# Variants of a minibinder against a HAD family phosphatase

The target was a HAD family phosphatase from unclassified Candidatus Saccharibacteria.

Target sequence: MIKAIIFDCFGVLTKDWWREFCATLPEGPALEKAKELNHQYDAGLISLSDFVEAVHRITGRAPQPIEDIFSSPEPMKNTELLEYIKLLKPKYKIGIISNVGTNWIRDYFLSKEEQALFDDMVLSFEAGTTKPDPQIYQLALERLGVKPEEAVFVDDLEPYCAAARAVGMQAINYDNLKQLKTDLEQALKV

Starting binder sequence: GLSPEQAEERRKLTAALMEVFYRNLRKHGGELGREFFARNRTEEEARAGVARMSAAQRQAILANMSPEGLAEHRRQVRAALDDFFQ

Backbone model:
Amino acid sequence: MIKAIIFDCFGVLTKDWWREFCATLPEGPALEKAKELNHQYDAGLISLSDFVEAVHRITGRAPQPIEDIFSSPEPMKNTELLEYIKLLKPKYKIGIISNVGTNWIRDYFLSKEEQALFDDMVLSFEAGTTKPDPQIYQLALERLGVKPEEAVFVDDLEPYCAAARAVGMQAINYDNLKQLKTDLEQALKV
Amino acid sequence: GLSPEQAEERRKLTAALMEVFYRNLRKHGGELGREFFARNRTEEEARAGVARMSAAQRQAILANMSPEGLAEHRRQVRAALDDFFQ
């Protein structure tokens, strides 16, 4: 019955290196200020270099490893999940729905070979709508040529999963690959 | 969420960084700056426009600045961050 599996990018196809970095910091002012710096960086109010330097100043952590993570997609990439998607590809249509402000996923993050795994990508910057708006899910379903009940959506943010369910899709709140495989096996009735 | 103290700290830092960006967009924004202020002719409109910009829009403006303009923006950002972390 399921004909399509649709993935989020950030937090699913990417590793959350910032969350992992924060987990290495002791509770206290340095951690809280690092989180605030990340907020300002995400808002585009400070540059990557200023962000990394400021985090170095407040935490004492070396700047180059942090800058390298942000400067290269390979450390961020969930390679094991991409390999698993290769196994799904022969039987299912595979898509992406991502809230992203640029063409970064195509231009920088995914190799040409990796992009070929996906039958369609709905990227918010070009779609004119975002998760959790029902329209972005409906657009993805339309482009893949499947009914909502024929699709499973995979996203690490529960509100976005809930929105997918509200339009009639199944949804898996992603935590890790082992959990995803188990939950997908149930949804796929294999 | 943020505590009331954390929310106030965020508000202050955001306001300071917005002011740095606004001033450098006006002084060093080049063609993108001139186009922006042509569309946002009052100070009220312009400040509201800066506040509504996406991160990508702000980054594009910074990338379009001259090296001198970008260096000035960075110095002012650093000063604002120094104040925040004191």

Every structure and every effect on binding described here was predicted by computer rather than measured.

1. The first mutant combined Q59V in binder helix 4 with H73V in helix 5, and was predicted to be tolerated, with little net change. Neither original residue had a settled contact with the target. The new V59 only grazed target G44, while V73 found no steady partner. Binder R74 lost its hydrogen bond to target S49 at no evident cost. The starting design remained the parent sequence.

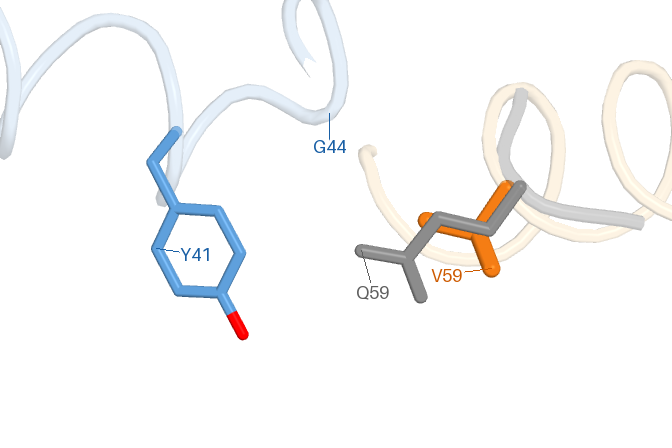
Q59V near target Y41 and G44, with the old side chain in gray, the new one in orange and target residues in blue. Only one of the repeated predictions is pictured each time, with dashes for its possible hydrogen bonds; some don't hold up in repeat predictions, and the text doesn't count them.

2. R74L and V77I, both in helix 5, were predicted to be severely damaging. In the parent sequence, R74 hydrogen-bonded to target S49 and formed a salt bridge with D50, while binder V77 rested against target I46 and D50. The mutant could not be placed reliably on the target, so its contacts were unknown, and neither swap could be blamed alone.

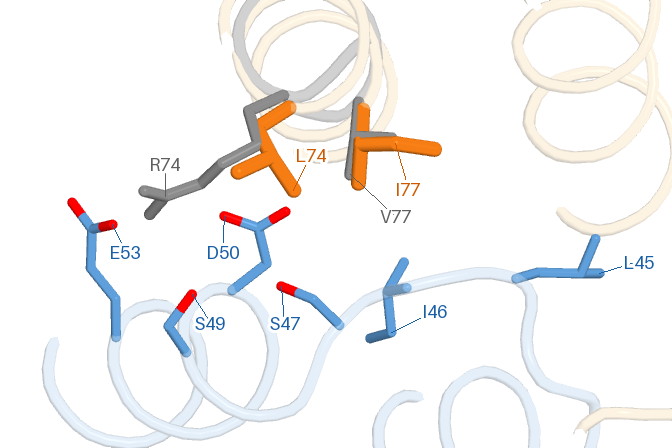
R74L and V77I laid onto the parent's pose, near target I46, S49 and D50.

3. A56G, in helix 4, was predicted to be tolerated and essentially neutral. The alanine had no stable partner, whereas the glycine formed a backbone-to-backbone hydrogen bond with target F125. Glycine's flexibility tends to destabilize helices, which may have offset the new bond. The swap was not kept.

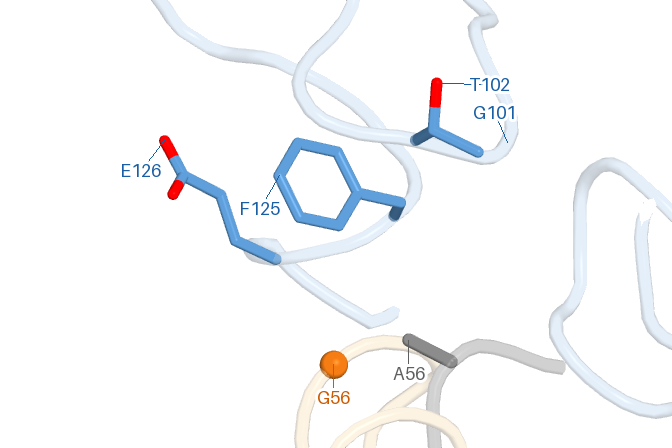
A56G beside target G101, T102, F125 and E126.

4. Pairing Q6F in helix 1 with A55I in helix 4 was predicted to be highly damaging. Binder Q6 had hydrogen-bonded to target E32, and binder A55 had lightly brushed target D42, A43 and G44. No dependable arrangement emerged for the mutant. Phenylalanine cannot reproduce glutamine's hydrogen bond, and isoleucine may have crowded the target surface, but either explanation remained an inference.

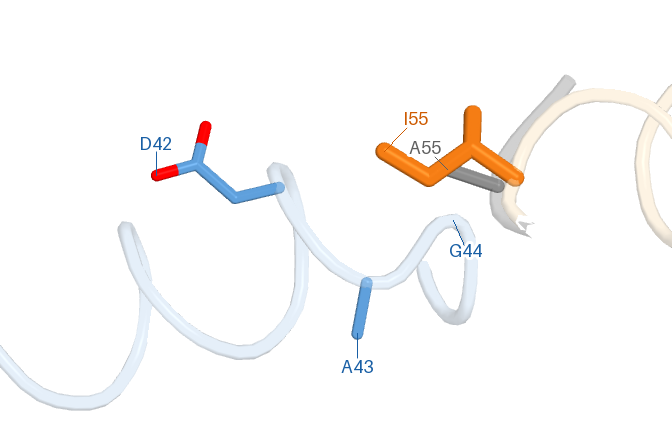
A55I beside target D42, A43 and G44.

5. The helix 5 swaps R74M and F84H were predicted to be tolerated, though without benefit, so the parent sequence stood. Methionine traded arginine's hydrogen bond and salt bridge for faint contact with target S49 and D50. Histidine gave up the packing of binder F84 against target K33 and E36. Apparently neither set of interactions was essential in this background.

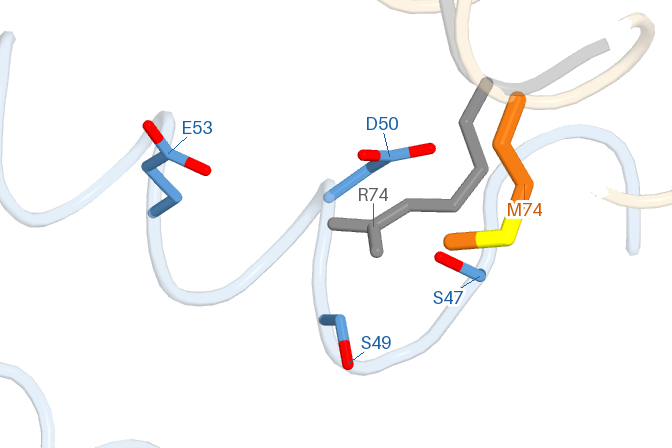
R74M near target S47, S49, D50 and E53.

6. R10P, in helix 1, was predicted to be damaging. The arginine had lain against target E36 and H39 and formed a salt bridge with E36, whereas the mutant's position on the target was uncertain. Proline removes the positive charge and also interrupts a helix's backbone hydrogen bonding, and either could have contributed.

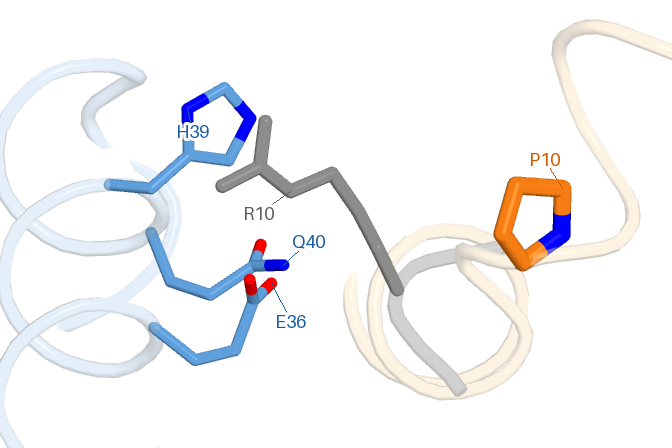
R10P laid onto the parent's pose, near target E36, H39 and Q40.

7. The next mutant carried R58D in helix 4 and F85M in helix 5, a combination predicted to be strongly damaging. Binder R58 had hydrogen-bonded to the backbone of target A43 and leaned on L45. Binder F85 had covered a hydrophobic patch formed by target L37, A54 and I58. Both sites changed at once and no trustworthy complex resulted, so their contributions could not be separated.

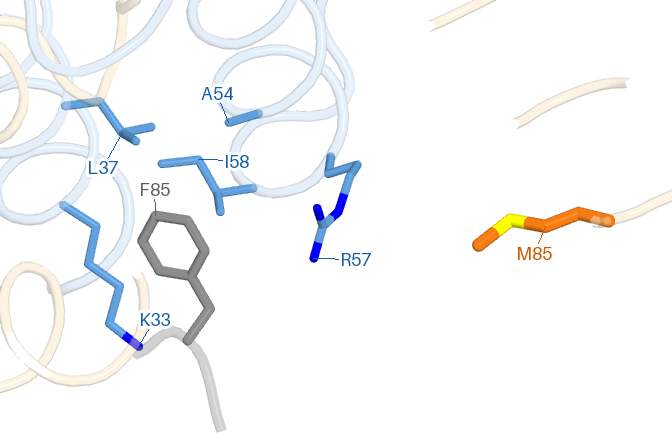
F85M laid onto the parent's pose, near target L37, A54 and I58.

8. T14A and M18N, a turn apart in helix 1, were predicted to be advantageous. Threonine's hydrogen bond to target Q40 gave way to a light touch on Q40 and L45, and asparagine only skimmed target L45, where methionine had packed. These local changes did not explain the gain. Elsewhere, binder R74 gained a salt bridge to target E53, binder R78 packed against target R57, and binder F85 made a backbone hydrogen bond to target K33. Binder R58 and F84 lost packing on target L45 and E36, respectively. The binder may therefore have settled differently as a whole. Both swaps entered the parent sequence.

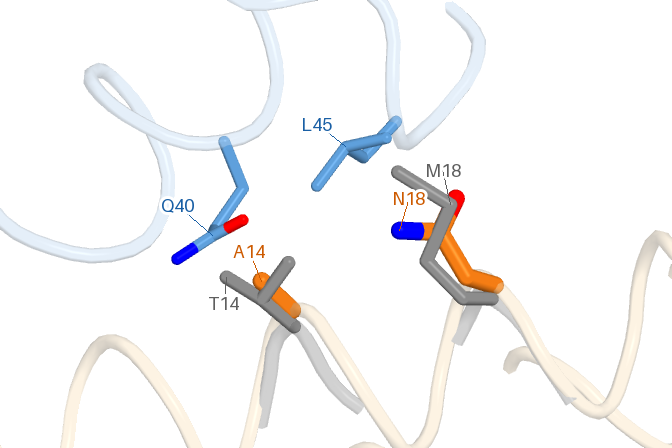
T14A and M18N near target Q40 and L45, with the old binder laid onto the new pose.

9. On that background, the helix 1 swap R10Y was predicted to be damaging. Tyrosine still packed against target E36, but lacked arginine's salt bridge to it and hydrogen bond to target H39. Other contacts came and went along helices 4 and 5. The result suggested that packing alone could not replace a positive charge facing this glutamate.

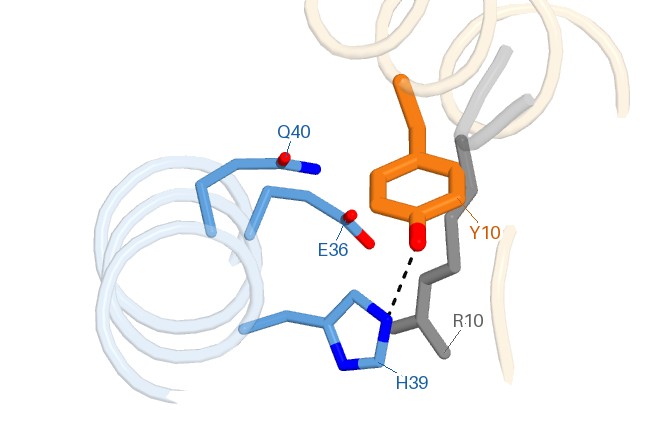
R10Y beside target E36, H39 and Q40.

10. F85L, at the end of helix 5, was predicted to be advantageous. Phenylalanine had contacted target K33, E36, L37 and I58, while leucine sat against target A54, R57 and I58. Farther away, binder Q6, A55 and A56 gained packing on target E32, A43 and E126, respectively, although some contacts disappeared, including the salt bridge from binder R74 to target E53. The smaller hydrophobic side chain plausibly fitted this helical surface better. This mutant became the parent sequence.

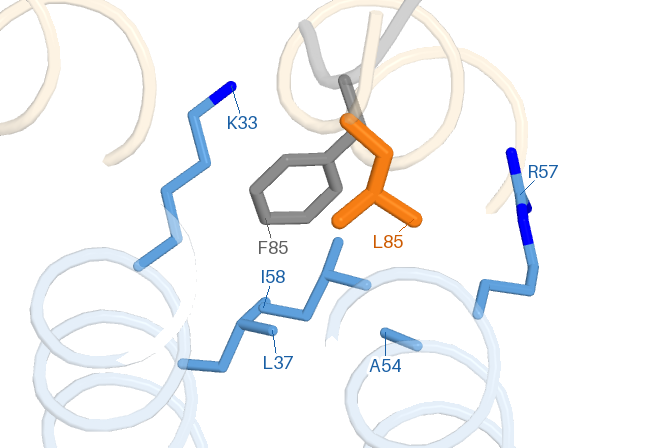
F85L near target K33, L37, A54, R57 and I58, with the old binder laid onto the new pose.

11. Together, A55I in helix 4 and L85D in helix 5 were predicted to be severely damaging. In the parent sequence, A55 nestled against target A43 and F125 and shared a backbone hydrogen bond with F125, while binder L85 lay on target A54, R57 and I58. The mutant had no reliable placement. Extra bulk at the first site or a charge on the largely hydrophobic second site could each have been responsible.

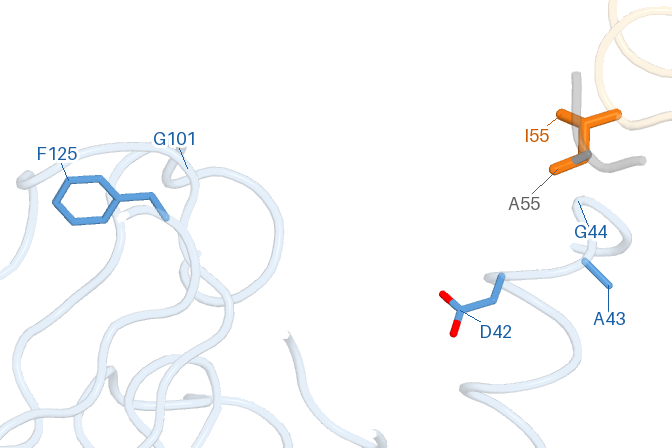
A55I near target D42, A43, G44 and F125.

12. The adjacent helix 1 swaps E9L and R10D were predicted to be damaging. Leucine packed on target E32 and K33, where glutamate had hardly reached K33. Aspartate found a hydrogen bond to target Q40, but replaced the salt bridge to target E36 with a close approach of negative charges. That reversal probably outweighed the added contacts, although the swaps were not tested separately.

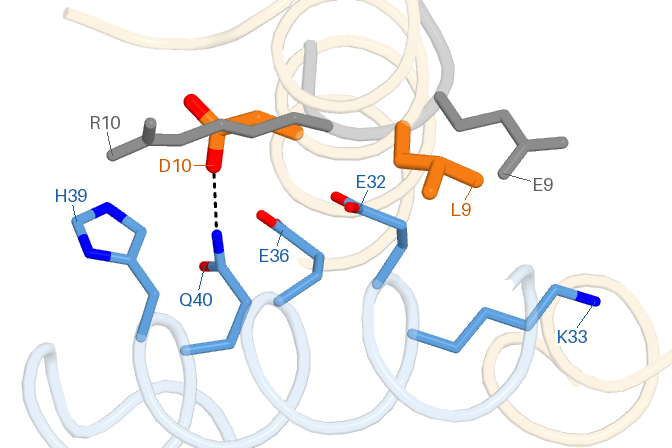
E9L and R10D beside target E32, K33, E36 and Q40.

13. Another helix 1 mutant, E9Q with N18R, was predicted to be damaging. Glutamine kept the same marginal contact with target K33. Binder N18 packed on target L45 in the current parent sequence, but arginine merely brushed it. Binder A55 and R78 also lost packing on target A43 and D50, respectively. A long, charged side chain may have been a poor neighbor for the target's leucine.

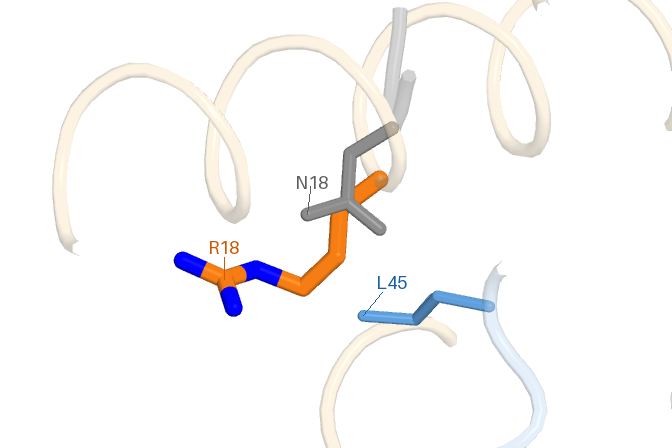
N18R beside target L45.

14. L2Y, in the binder's N-terminal loop, was predicted to be tolerated and made no appreciable difference. Leucine had no persistent target contact, and tyrosine only just reached target E32, consistent with a position at the fringe of the interface. The parent sequence kept its leucine.

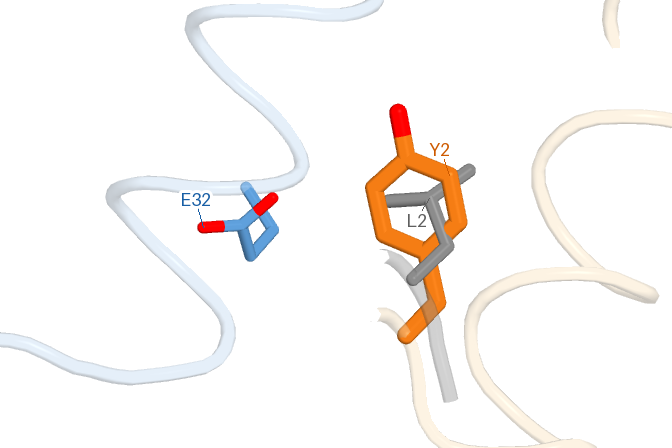
L2Y near target E32.

15. Combining F21M in helix 1 with A56S in helix 4 was predicted to be damaging. Methionine failed to maintain phenylalanine's packing on target L45. Serine retained only a slight touch on target F125, where alanine had made a backbone hydrogen bond and packed against both F125 and E126. Among other losses, binder R58 no longer hydrogen-bonded to target A43. Both swapped sites loosened, so either could have mattered.

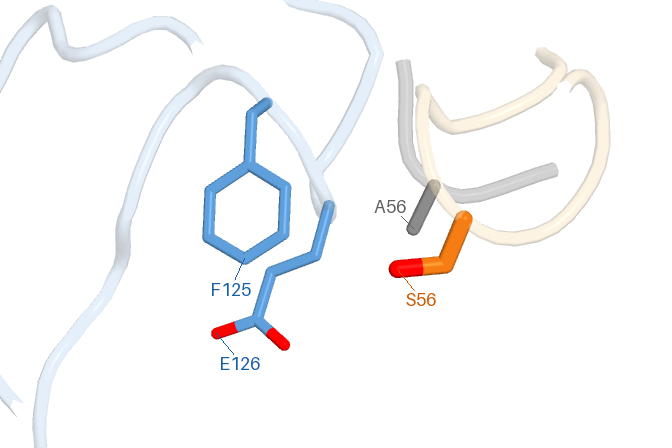
A56S beside target F125 and E126.

16. The single helix 5 swap V77R was predicted to be highly damaging. Valine had made only glancing contact with target L45 and D50, whereas arginine packed on target I46 and formed a salt bridge with D50. Locally this looked attractive, but binder Q6, A55 and A56 lost their packing on target E32, A43 and E126. The larger side chain may have shifted the binder away from its other contacts.

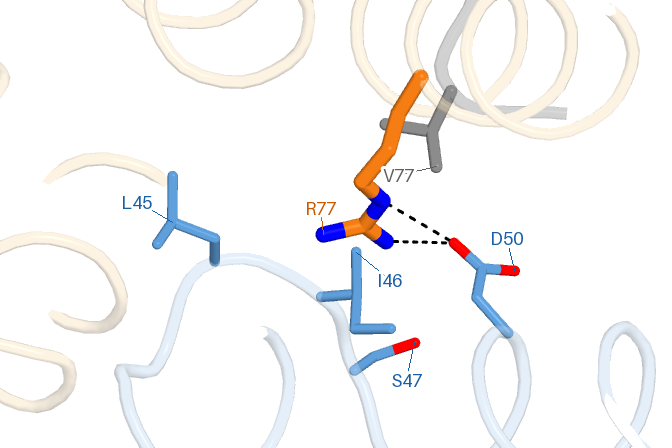
V77R near target L45, I46, S47 and D50.

17. A mutant with R58L in helix 4 and L85D in helix 5 was predicted to be strongly damaging. Binder L58 preserved the packing on target L45 but lost the hydrogen bond to the backbone of target A43. Binder D85 gained a salt bridge to target R57 and a backbone hydrogen bond to K33, and still touched I58, but no longer packed on A54 or R57. The new polar contacts apparently could not make up for the combined losses.

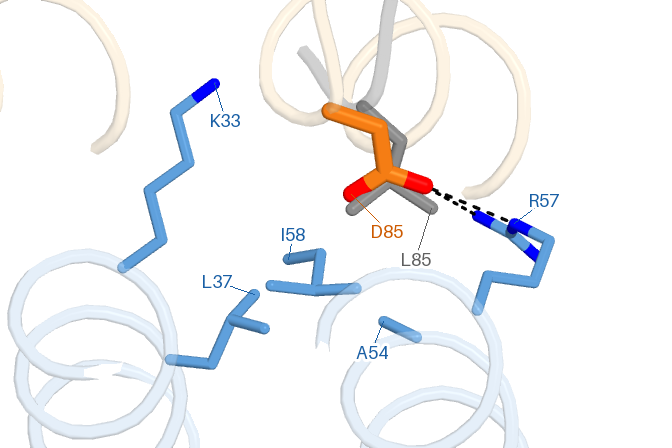
L85D near target K33, A54, R57 and I58.

18. V77L, in helix 5, was predicted to be damaging. Leucine pressed against target D50, which valine had only skimmed, while binder Q6, A55 and A56 lost packing on target E32, A43 and F125. As with arginine here, extra bulk seemed to buy a local contact at the expense of distant ones, and the swap was dropped.

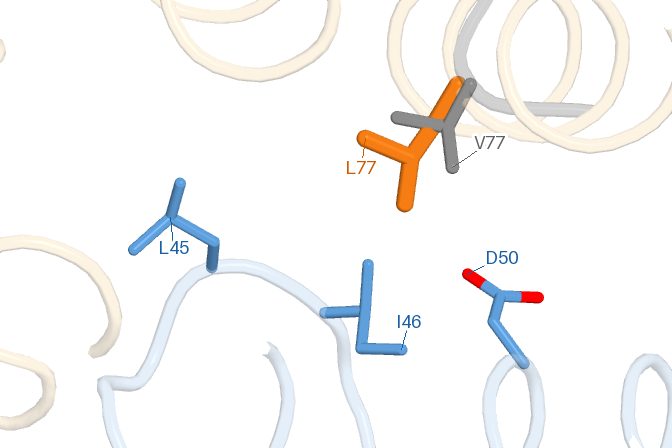
V77L near target L45, I46 and D50.

The best design overall was mutant 10, carrying T14A, M18N and F85L. Its predicted binding ranked far above that of the starting design, and its interface was modelled with confidence.

Final binder sequence: GLSPEQAEERRKLAAALNEVFYRNLRKHGGELGREFFARNRTEEEARAGVARMSAAQRQAILANMSPEGLAEHRRQVRAALDDFLQ

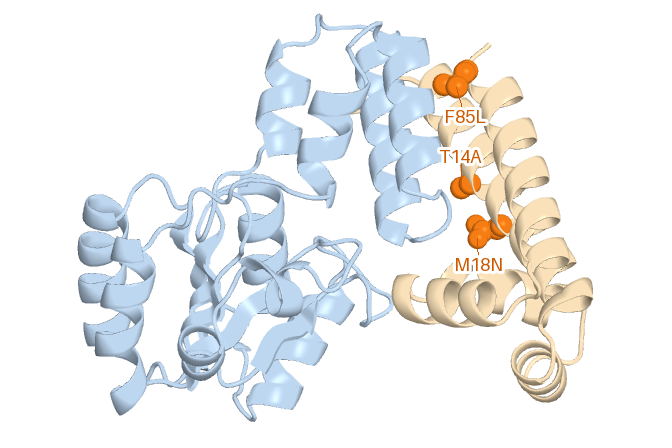
The final complex, with the target in pale blue, the binder in pale orange and the side chains that differ from the start as orange spheres.

Taken together, the predictions favored an interface spread over binder helices 1, 4 and 5. In helix 1, they favored a positive R10 opposite target E36, over proline, tyrosine or, in a paired swap, aspartate. Binder L13, L17, N18 and F21 covered target Q40, L45 and I46 with mostly hydrophobic side chains, though the leucines were never varied. Binder A14 and N18 were supported only as a pair.

In helix 4, the favored design placed small alanines at positions 55 and 56, close enough for backbone hydrogen bonding with target F125, and a hydrogen bond donor, R58, at the backbone of target A43. The evidence against alternatives came from paired swaps, and glycine at 56 was tolerated in the starting design.

In helix 5, the predictions favored a compact valine at 77 and leucine at 85, with binder R78 and D82 complementing the charges of target D50 and R57. Binder positions 2, 59, 73, 74 and 84 accepted at least one alternative. The changes to avoid were loss of the positive charge at 10, extra bulk at 77 and, less certainly, isoleucine at 55, loss of arginine at 58 and aspartate at 85.